# Side-chain changes in a minibinder against MraZ

The target was the transcriptional regulator MraZ from Chloroflexota.

Target sequence: MFLGEYYHSIDSKGRVTVPSAYRDKFQKGCVLSRGWERYLIIYSTNTFLKMANRSQELSPTVPEHRVLQRVMFASAREGQLDKLGRVNIPAFLRAYAGLDKDVVLAGVGGWIEVWNKEDWEMQLHTVNDSEANAERFAALNLAISPDISDAFAEDI

Starting minibinder, the first parent: MTLEEFKQLLQKAQNALESGDAESLFAYAAQISRELESLPFKTRMDLWDQLFSILREFEDLGGRPAPEALKERYVKHMKDAAEAMQ

Every structure and binding effect described here was predicted by computation, not measured.

## 1. L55N and E59R

In binder helix 3, L55 grazed target F92 and A95, while E59 lay against target P90 and A91 and hydrogen-bonded to the backbone of A91 and F92. Binding-wise, the variant was predicted to be severely impaired, and the parent was kept.

No reliable complex emerged. Arginine cannot accept hydrogen bonds as glutamate does, and asparagine suits a nonpolar patch poorly, so either change could have been responsible.

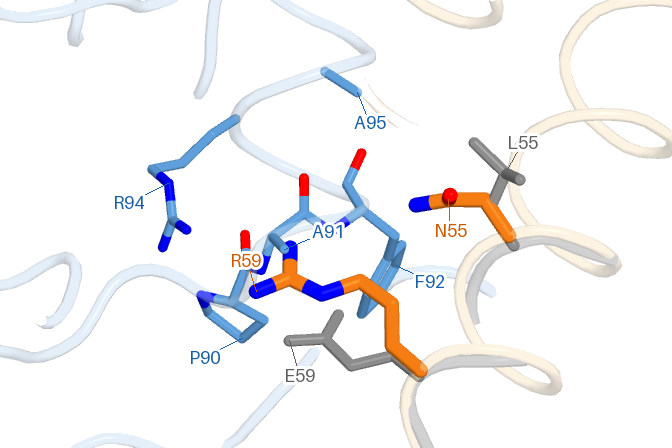
L55N and E59R laid onto the parent's pose near target P90, A91, F92 and A95, with old side chains gray, new ones orange and target residues blue. Throughout, dashed lines are the polar contacts of just the one model drawn; a bond that most other predictions lack is treated as absent in the text.

## 2. R44H and L55F

Binder R44, in helix 3, formed a salt bridge with target E37, and L55 brushed target F92 and A95. With both changes swapped in, the design ended up a much weaker binder in the prediction and was dropped.

Its placement was uncertain. Histidine, shorter and mostly neutral, probably gave up the salt bridge, while phenylalanine may have been too bulky.

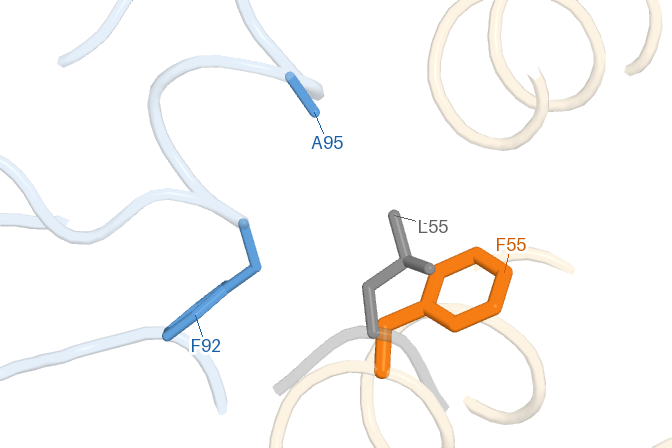
L55F beside target F92 and A95.

## 3. F52E and R56F

Binder F52 rested against target A95 and Y96. One helical turn along, R56 hydrogen-bonded to the backbone of target A74 and leaned on F92, close to the similarly charged R77. Against the parent, the variant lost heavily on predicted affinity and was discarded.

It had no dependable binding geometry. Glutamate plausibly put a charge into a hydrophobic contact, and phenylalanine could not donate arginine's hydrogen bond.

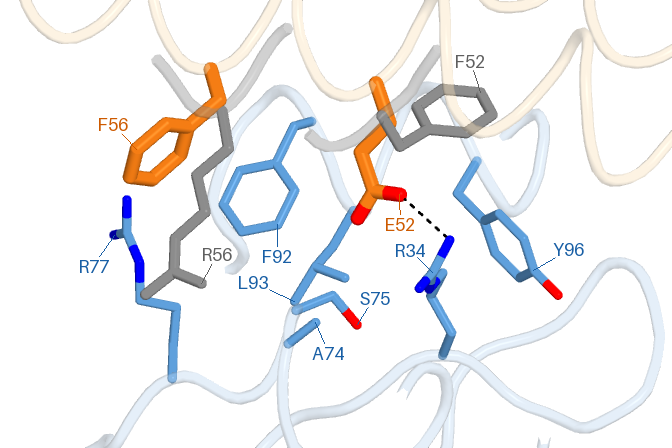
F52E and R56F with target residues including A74, R77, F92 and Y96.

## 4. D49N and R56N

Binder D49, in helix 3, made a salt bridge with target R34, and R56 reached the backbone of target A74. The changes yielded a binder expected to grip the target far less firmly, so the parent stayed.

The modelled docking was unreliable. Asparagine kept aspartate's shape at 49 but removed its charge, and at 56 it was probably too short to reach the target backbone.

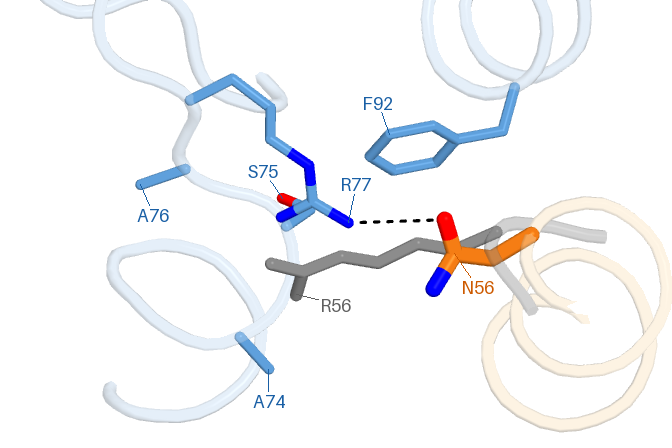
R56N near target A74, S75, R77 and F92.

## 5. A30W and S33Y

In binder helix 2, A30 touched target A95, and S33 hydrogen-bonded to target R38 and the backbone of Y96. Predicted binding was badly impaired, and neither change was kept.

No trustworthy arrangement was found. Tryptophan may not have fitted where alanine sat close to the target, although this pair could not separate its effect from the tyrosine's.

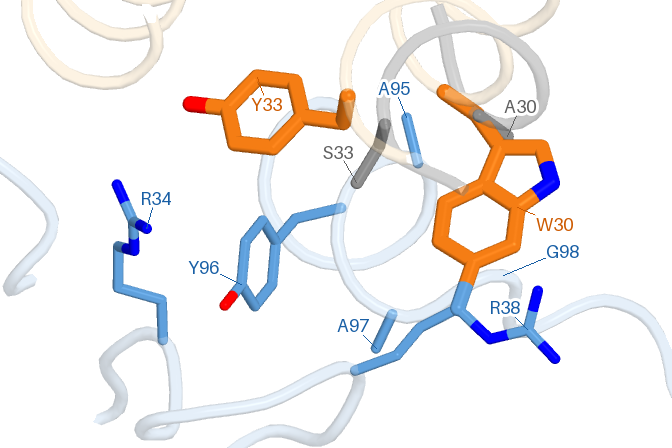
A30W and S33Y near target R38, A95 and Y96.

## 6. K42F and E59D

Binder K42, in helix 3, had no lasting target contact, whereas E59 held the backbone of target A91 and F92. Swapping in this pair gave a weaker predicted binder, which did not replace the parent.

F42 reached target E64, V67 and L68, and binder F41 and M45 gained contacts with target W36 and V71, respectively. However, D59 only grazed A91, and binder S33 lost its bond to the Y96 backbone. Aspartate has the same charge as glutamate but is a carbon shorter, and the lost hydrogen bonds apparently outweighed the added packing.

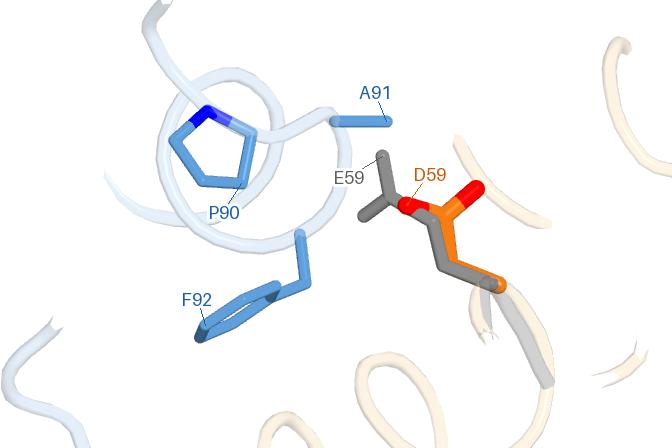
E59D beside target P90, A91 and F92.

## 7. R34G and R56I

Binder R34, in helix 2, lay against target R38 despite their like charges, and R56 bonded to the backbone of target A74. The variant lost to the parent by a wide margin on computed affinity and was set aside.

Its contacts could not be assigned reliably. Glycine removes a side chain and tends to destabilize helices, while isoleucine offers no side-chain hydrogen bond. Either could have outweighed any relief of charge repulsion.

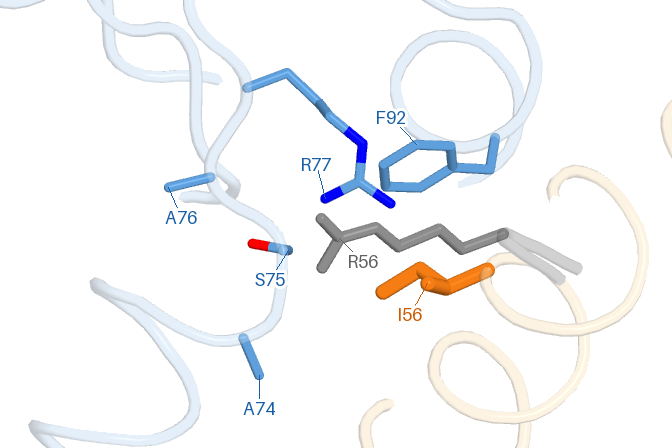
R56I near target A74, S75, R77 and F92.

## 8. R34I and M45L

Binder R34 flanked target R38, and M45, in helix 3, lightly touched target W36. These changes yielded a binder with a far looser predicted grip, and the parent remained.

No credible complex formed. Branched side chains may have fitted less well than the flexible originals, but the contacts offered no clear explanation.

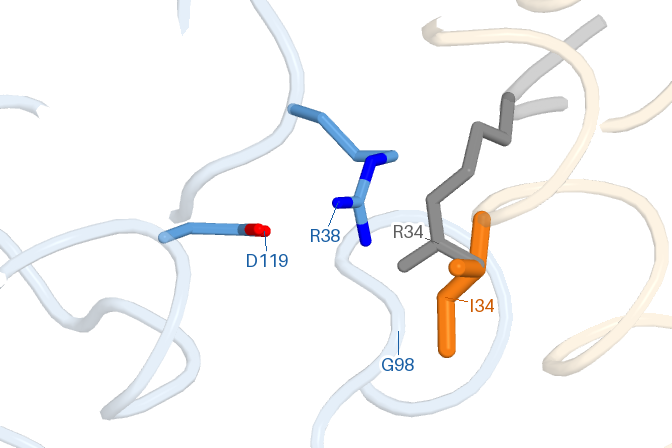
R34I near target R38, G98 and D119.

## 9. S33N and E59I

Binder S33 hydrogen-bonded to target R38 and the Y96 backbone, and E59 to the backbone of target A91 and F92. In terms of modelled binding, the variant was greatly impaired and went no further.

Its position on the target was unresolved. Isoleucine could not replace glutamate's hydrogen bonds, a likely cost, and asparagine may not have matched serine's geometry.

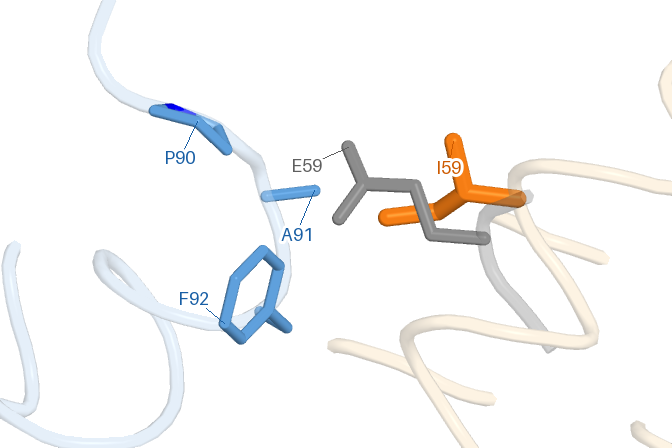
E59I beside target P90, A91 and F92.

## 10. F26R and L55E

Binder F26, in helix 2, covered target A91, F92 and A95, and L55 sat at the edge of that patch. With these changes in place, the binder was predicted to be much weaker, so the parent was retained.

No convincing docking emerged. Both changes put charges against a hydrophobic surface, where shedding their bound water would probably be costly.

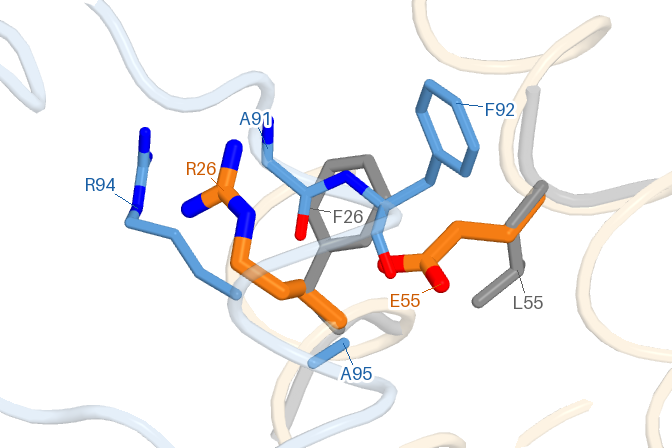
F26R and L55E laid onto the parent's pose near target A91, F92, R94 and A95.

## 11. R34I and E37N

Binder R34 and E37, neighbours on helix 2, both contacted target R38, and binder E37 also lay near the target's own E37. Against the parent, the variant lost badly on predicted affinity and was abandoned.

The complex was again uncertain. Both changes removed a like-charge pairing, but the shorter side chains may have sacrificed packing around R38. R34I had now fared poorly twice, though never alone.

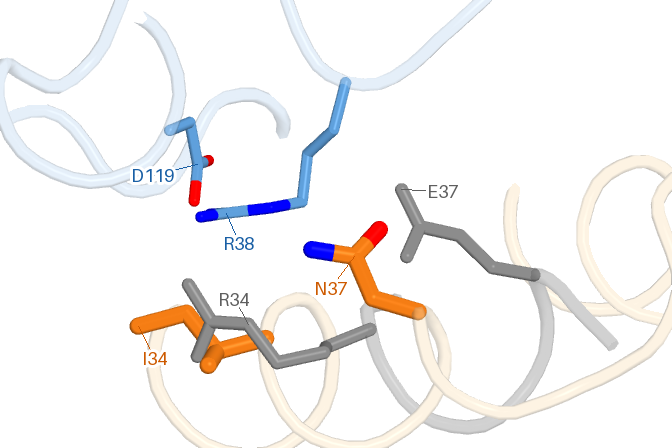
R34I and E37N near target R38 and D119.

## 12. A30L and E37H

Binder A30 sat against target A95, and binder E37 against target R38. The pair yielded a binder expected to hold the target much less firmly, leaving the parent in place.

No binding mode could be trusted. Together with A30W, this suggested little room at position 30, although histidine might also have contributed.

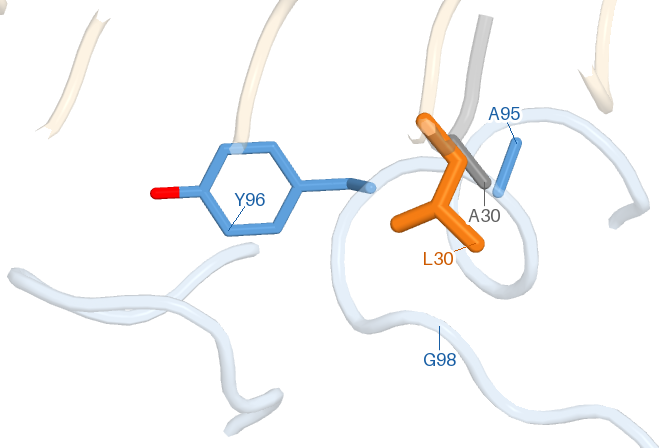
A30L near target A95, Y96 and G98.

## 13. E37M and H77F

Binder E37 contacted target R38 while sitting near the negative charge of target E37. Binder H77, in helix 4, had no persistent target contact. Binding-wise, the variant was predicted to be greatly improved, and it became the parent, carrying both changes forward.

M37 still lay against R38, and the backbone of binder A30 gained a hydrogen bond to that arginine. Methionine plausibly removed repulsion while keeping a long, flexible side chain for packing, which asparagine and histidine lacked. F77 stayed off the interface but might have helped the fold, so neither change could take sole credit.

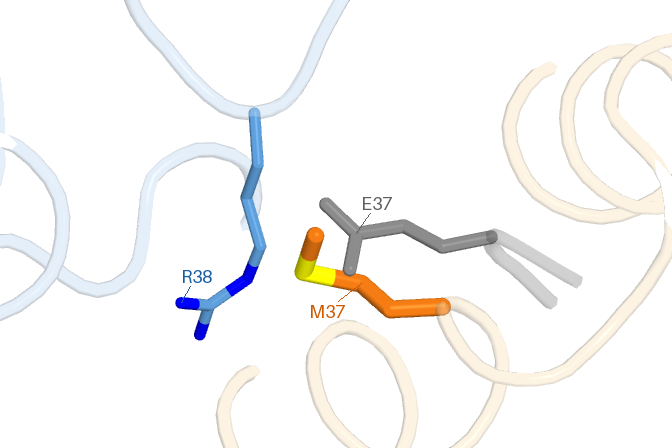
E37M beside target R38.

## 14. F26N and A30E

Binder F26 covered target A91, F92 and A95, while A30 touched A95 and bonded through its backbone to target R38. Swapping in these changes left a far weaker predicted binder, and the E37M/H77F parent stayed.

The variant could not be placed reliably. Asparagine probably gave up hydrophobic coverage, and glutamate brought bulk and charge to a close contact.

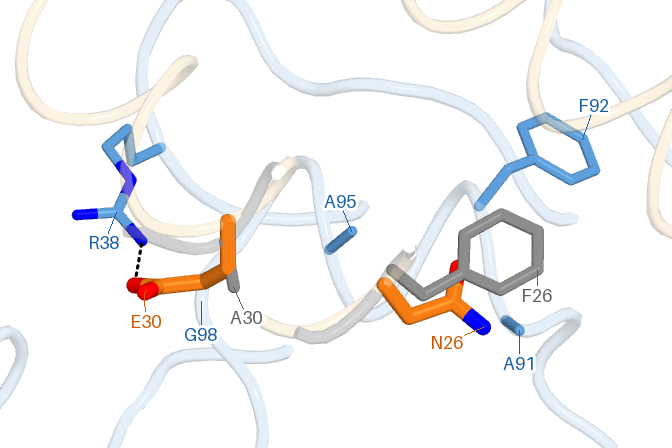
F26N and A30E near target R38, A91, F92 and A95.

## 15. W48F and R56K

Binder W48, in helix 3, spanned target E37, R38 and Y96. Binder R56 bonded to the backbone of target A74 and lay against R77 and F92. Against the parent, the variant lost heavily on modelled affinity and was not kept.

F48 retained only Y96. K56 still touched R77 and F92 but lacked the A74 bond, and binder F52 gained contact with target F92. The smaller ring seemed unable to span tryptophan's site, though the lysine may have shared the cost.

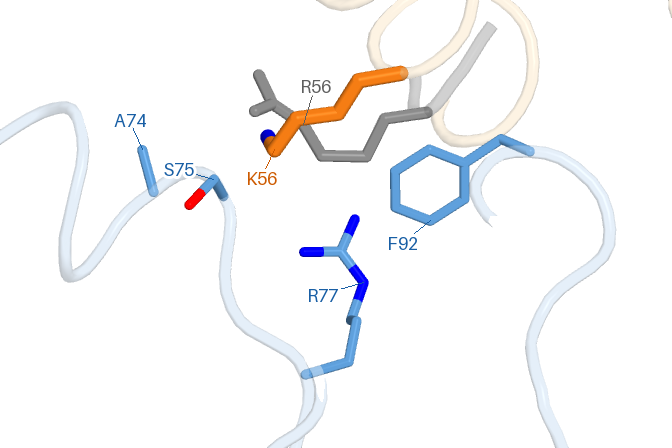
R56K near target A74, S75, R77 and F92.

## 16. S33Y and R56K

Binder S33 bonded to target R38 and the backbone of Y96, also touching that residue, and R56 bonded to the backbone of target A74. The changes yielded a binder predicted to grip about as firmly as the parent, which was retained.

Y33 traded hydrogen bonds for packing with target R38, A95 and Y96, while K56 kept the A74 bond and the F92 contact. Binder F52 left target A95 for R34, S75 and F92, and binder R34 lost its packing with target R38. Both changes were thus tolerable here, pointing toward A30W and W48F as the likelier problems in their earlier pairings.

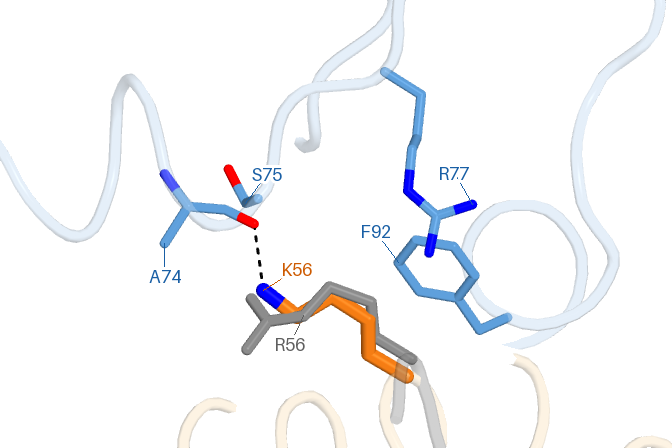
R56K with target A74, S75, R77 and F92.

## 17. D49E and E59Y

Binder D49 formed salt bridges with target R34 and R70 in this parent, and E59 bonded to the backbone of target A91 and F92. Computed binding was sharply impaired, and both changes were dropped.

E49 kept only the R34 bridge. Y59 lay against target P90, A91 and F92 without the backbone bonds, suggesting that packing could not replace them, although losing R70 may also have mattered.

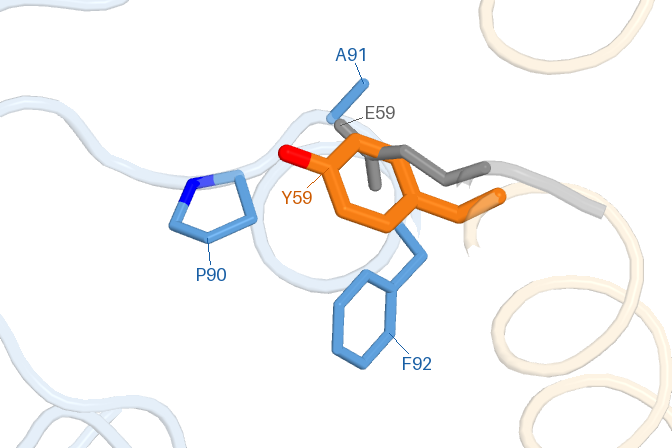
E59Y beside target P90, A91 and F92.

## 18. Q31M and F52V

Binder Q31, in helix 2, made no consistent target contact, and F52 rested against target A95 and Y96. With both swapped in, the design ended up a stronger predicted binder and became the parent.

V52 contacted target R34, F92 and Y96, and binder L55 settled against F92. A smaller side chain that remained hydrophobic may have let helix 3 seat more snugly. M31 made no steady contact, but an indirect contribution could not be excluded.

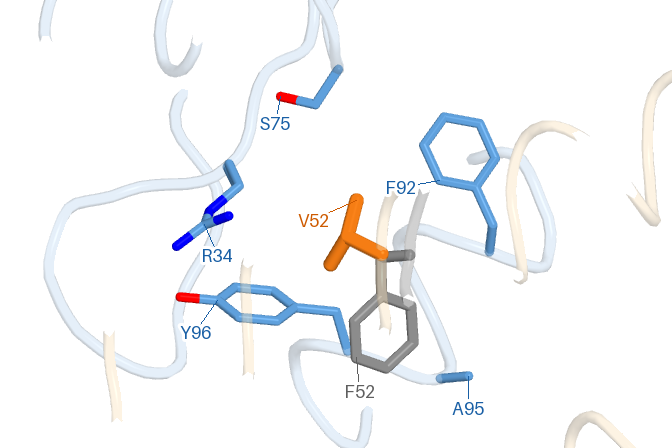
F52V among target R34, S75, F92, A95 and Y96.

## What the predictions favored

The best design carried Q31M, E37M, F52V and H77F. It had a confidently modelled interface and was predicted to bind far better than the starting design.

Final sequence: MTLEEFKQLLQKAQNALESGDAESLFAYAAMISRELMSLPFKTRMDLWDQLVSILREFEDLGGRPAPEALKERYVKFMKDAAEAMQ

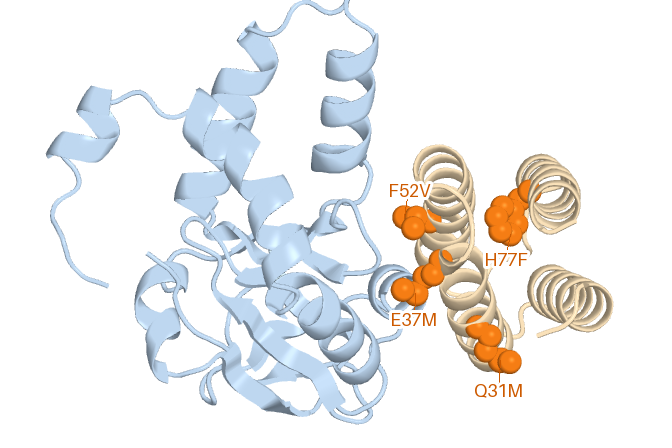
The final complex, with the target pale blue, the binder pale orange and side chains that differ from the start shown as orange spheres.

Because changes always came in pairs, preferences at single positions remained inferences. The predictions favored hydrophobic cover for target A91, F92, A95 and Y96, supplied by binder F26, a small A30, V52 and L55. Around target E37 and R38, they favored the broad ring of binder W48 and a flexible, neutral methionine at 37. Serine at 33 supplied hydrogen bonds there, though tyrosine was tolerated alongside K56.

Polar contacts seemed to depend on reach as well as charge. The predictions favored glutamate at binder position 59 for the backbone of target A91 and F92, and a long donor at 56, arginine or possibly lysine, for the backbone of A74. Binder R44, D49 and D60 formed salt bridges with target E37, R34 and R77, respectively, though D60 was never varied.

The changes to avoid, by these predictions, were polar or charged side chains at binder positions 26, 52 and 55, bulk at 30, a smaller ring at 48 and the replacements tried for E59. Nearby like charges were not enough to justify a change: every variant that replaced binder R34 or removed the charge at 56 was predicted to bind far less well.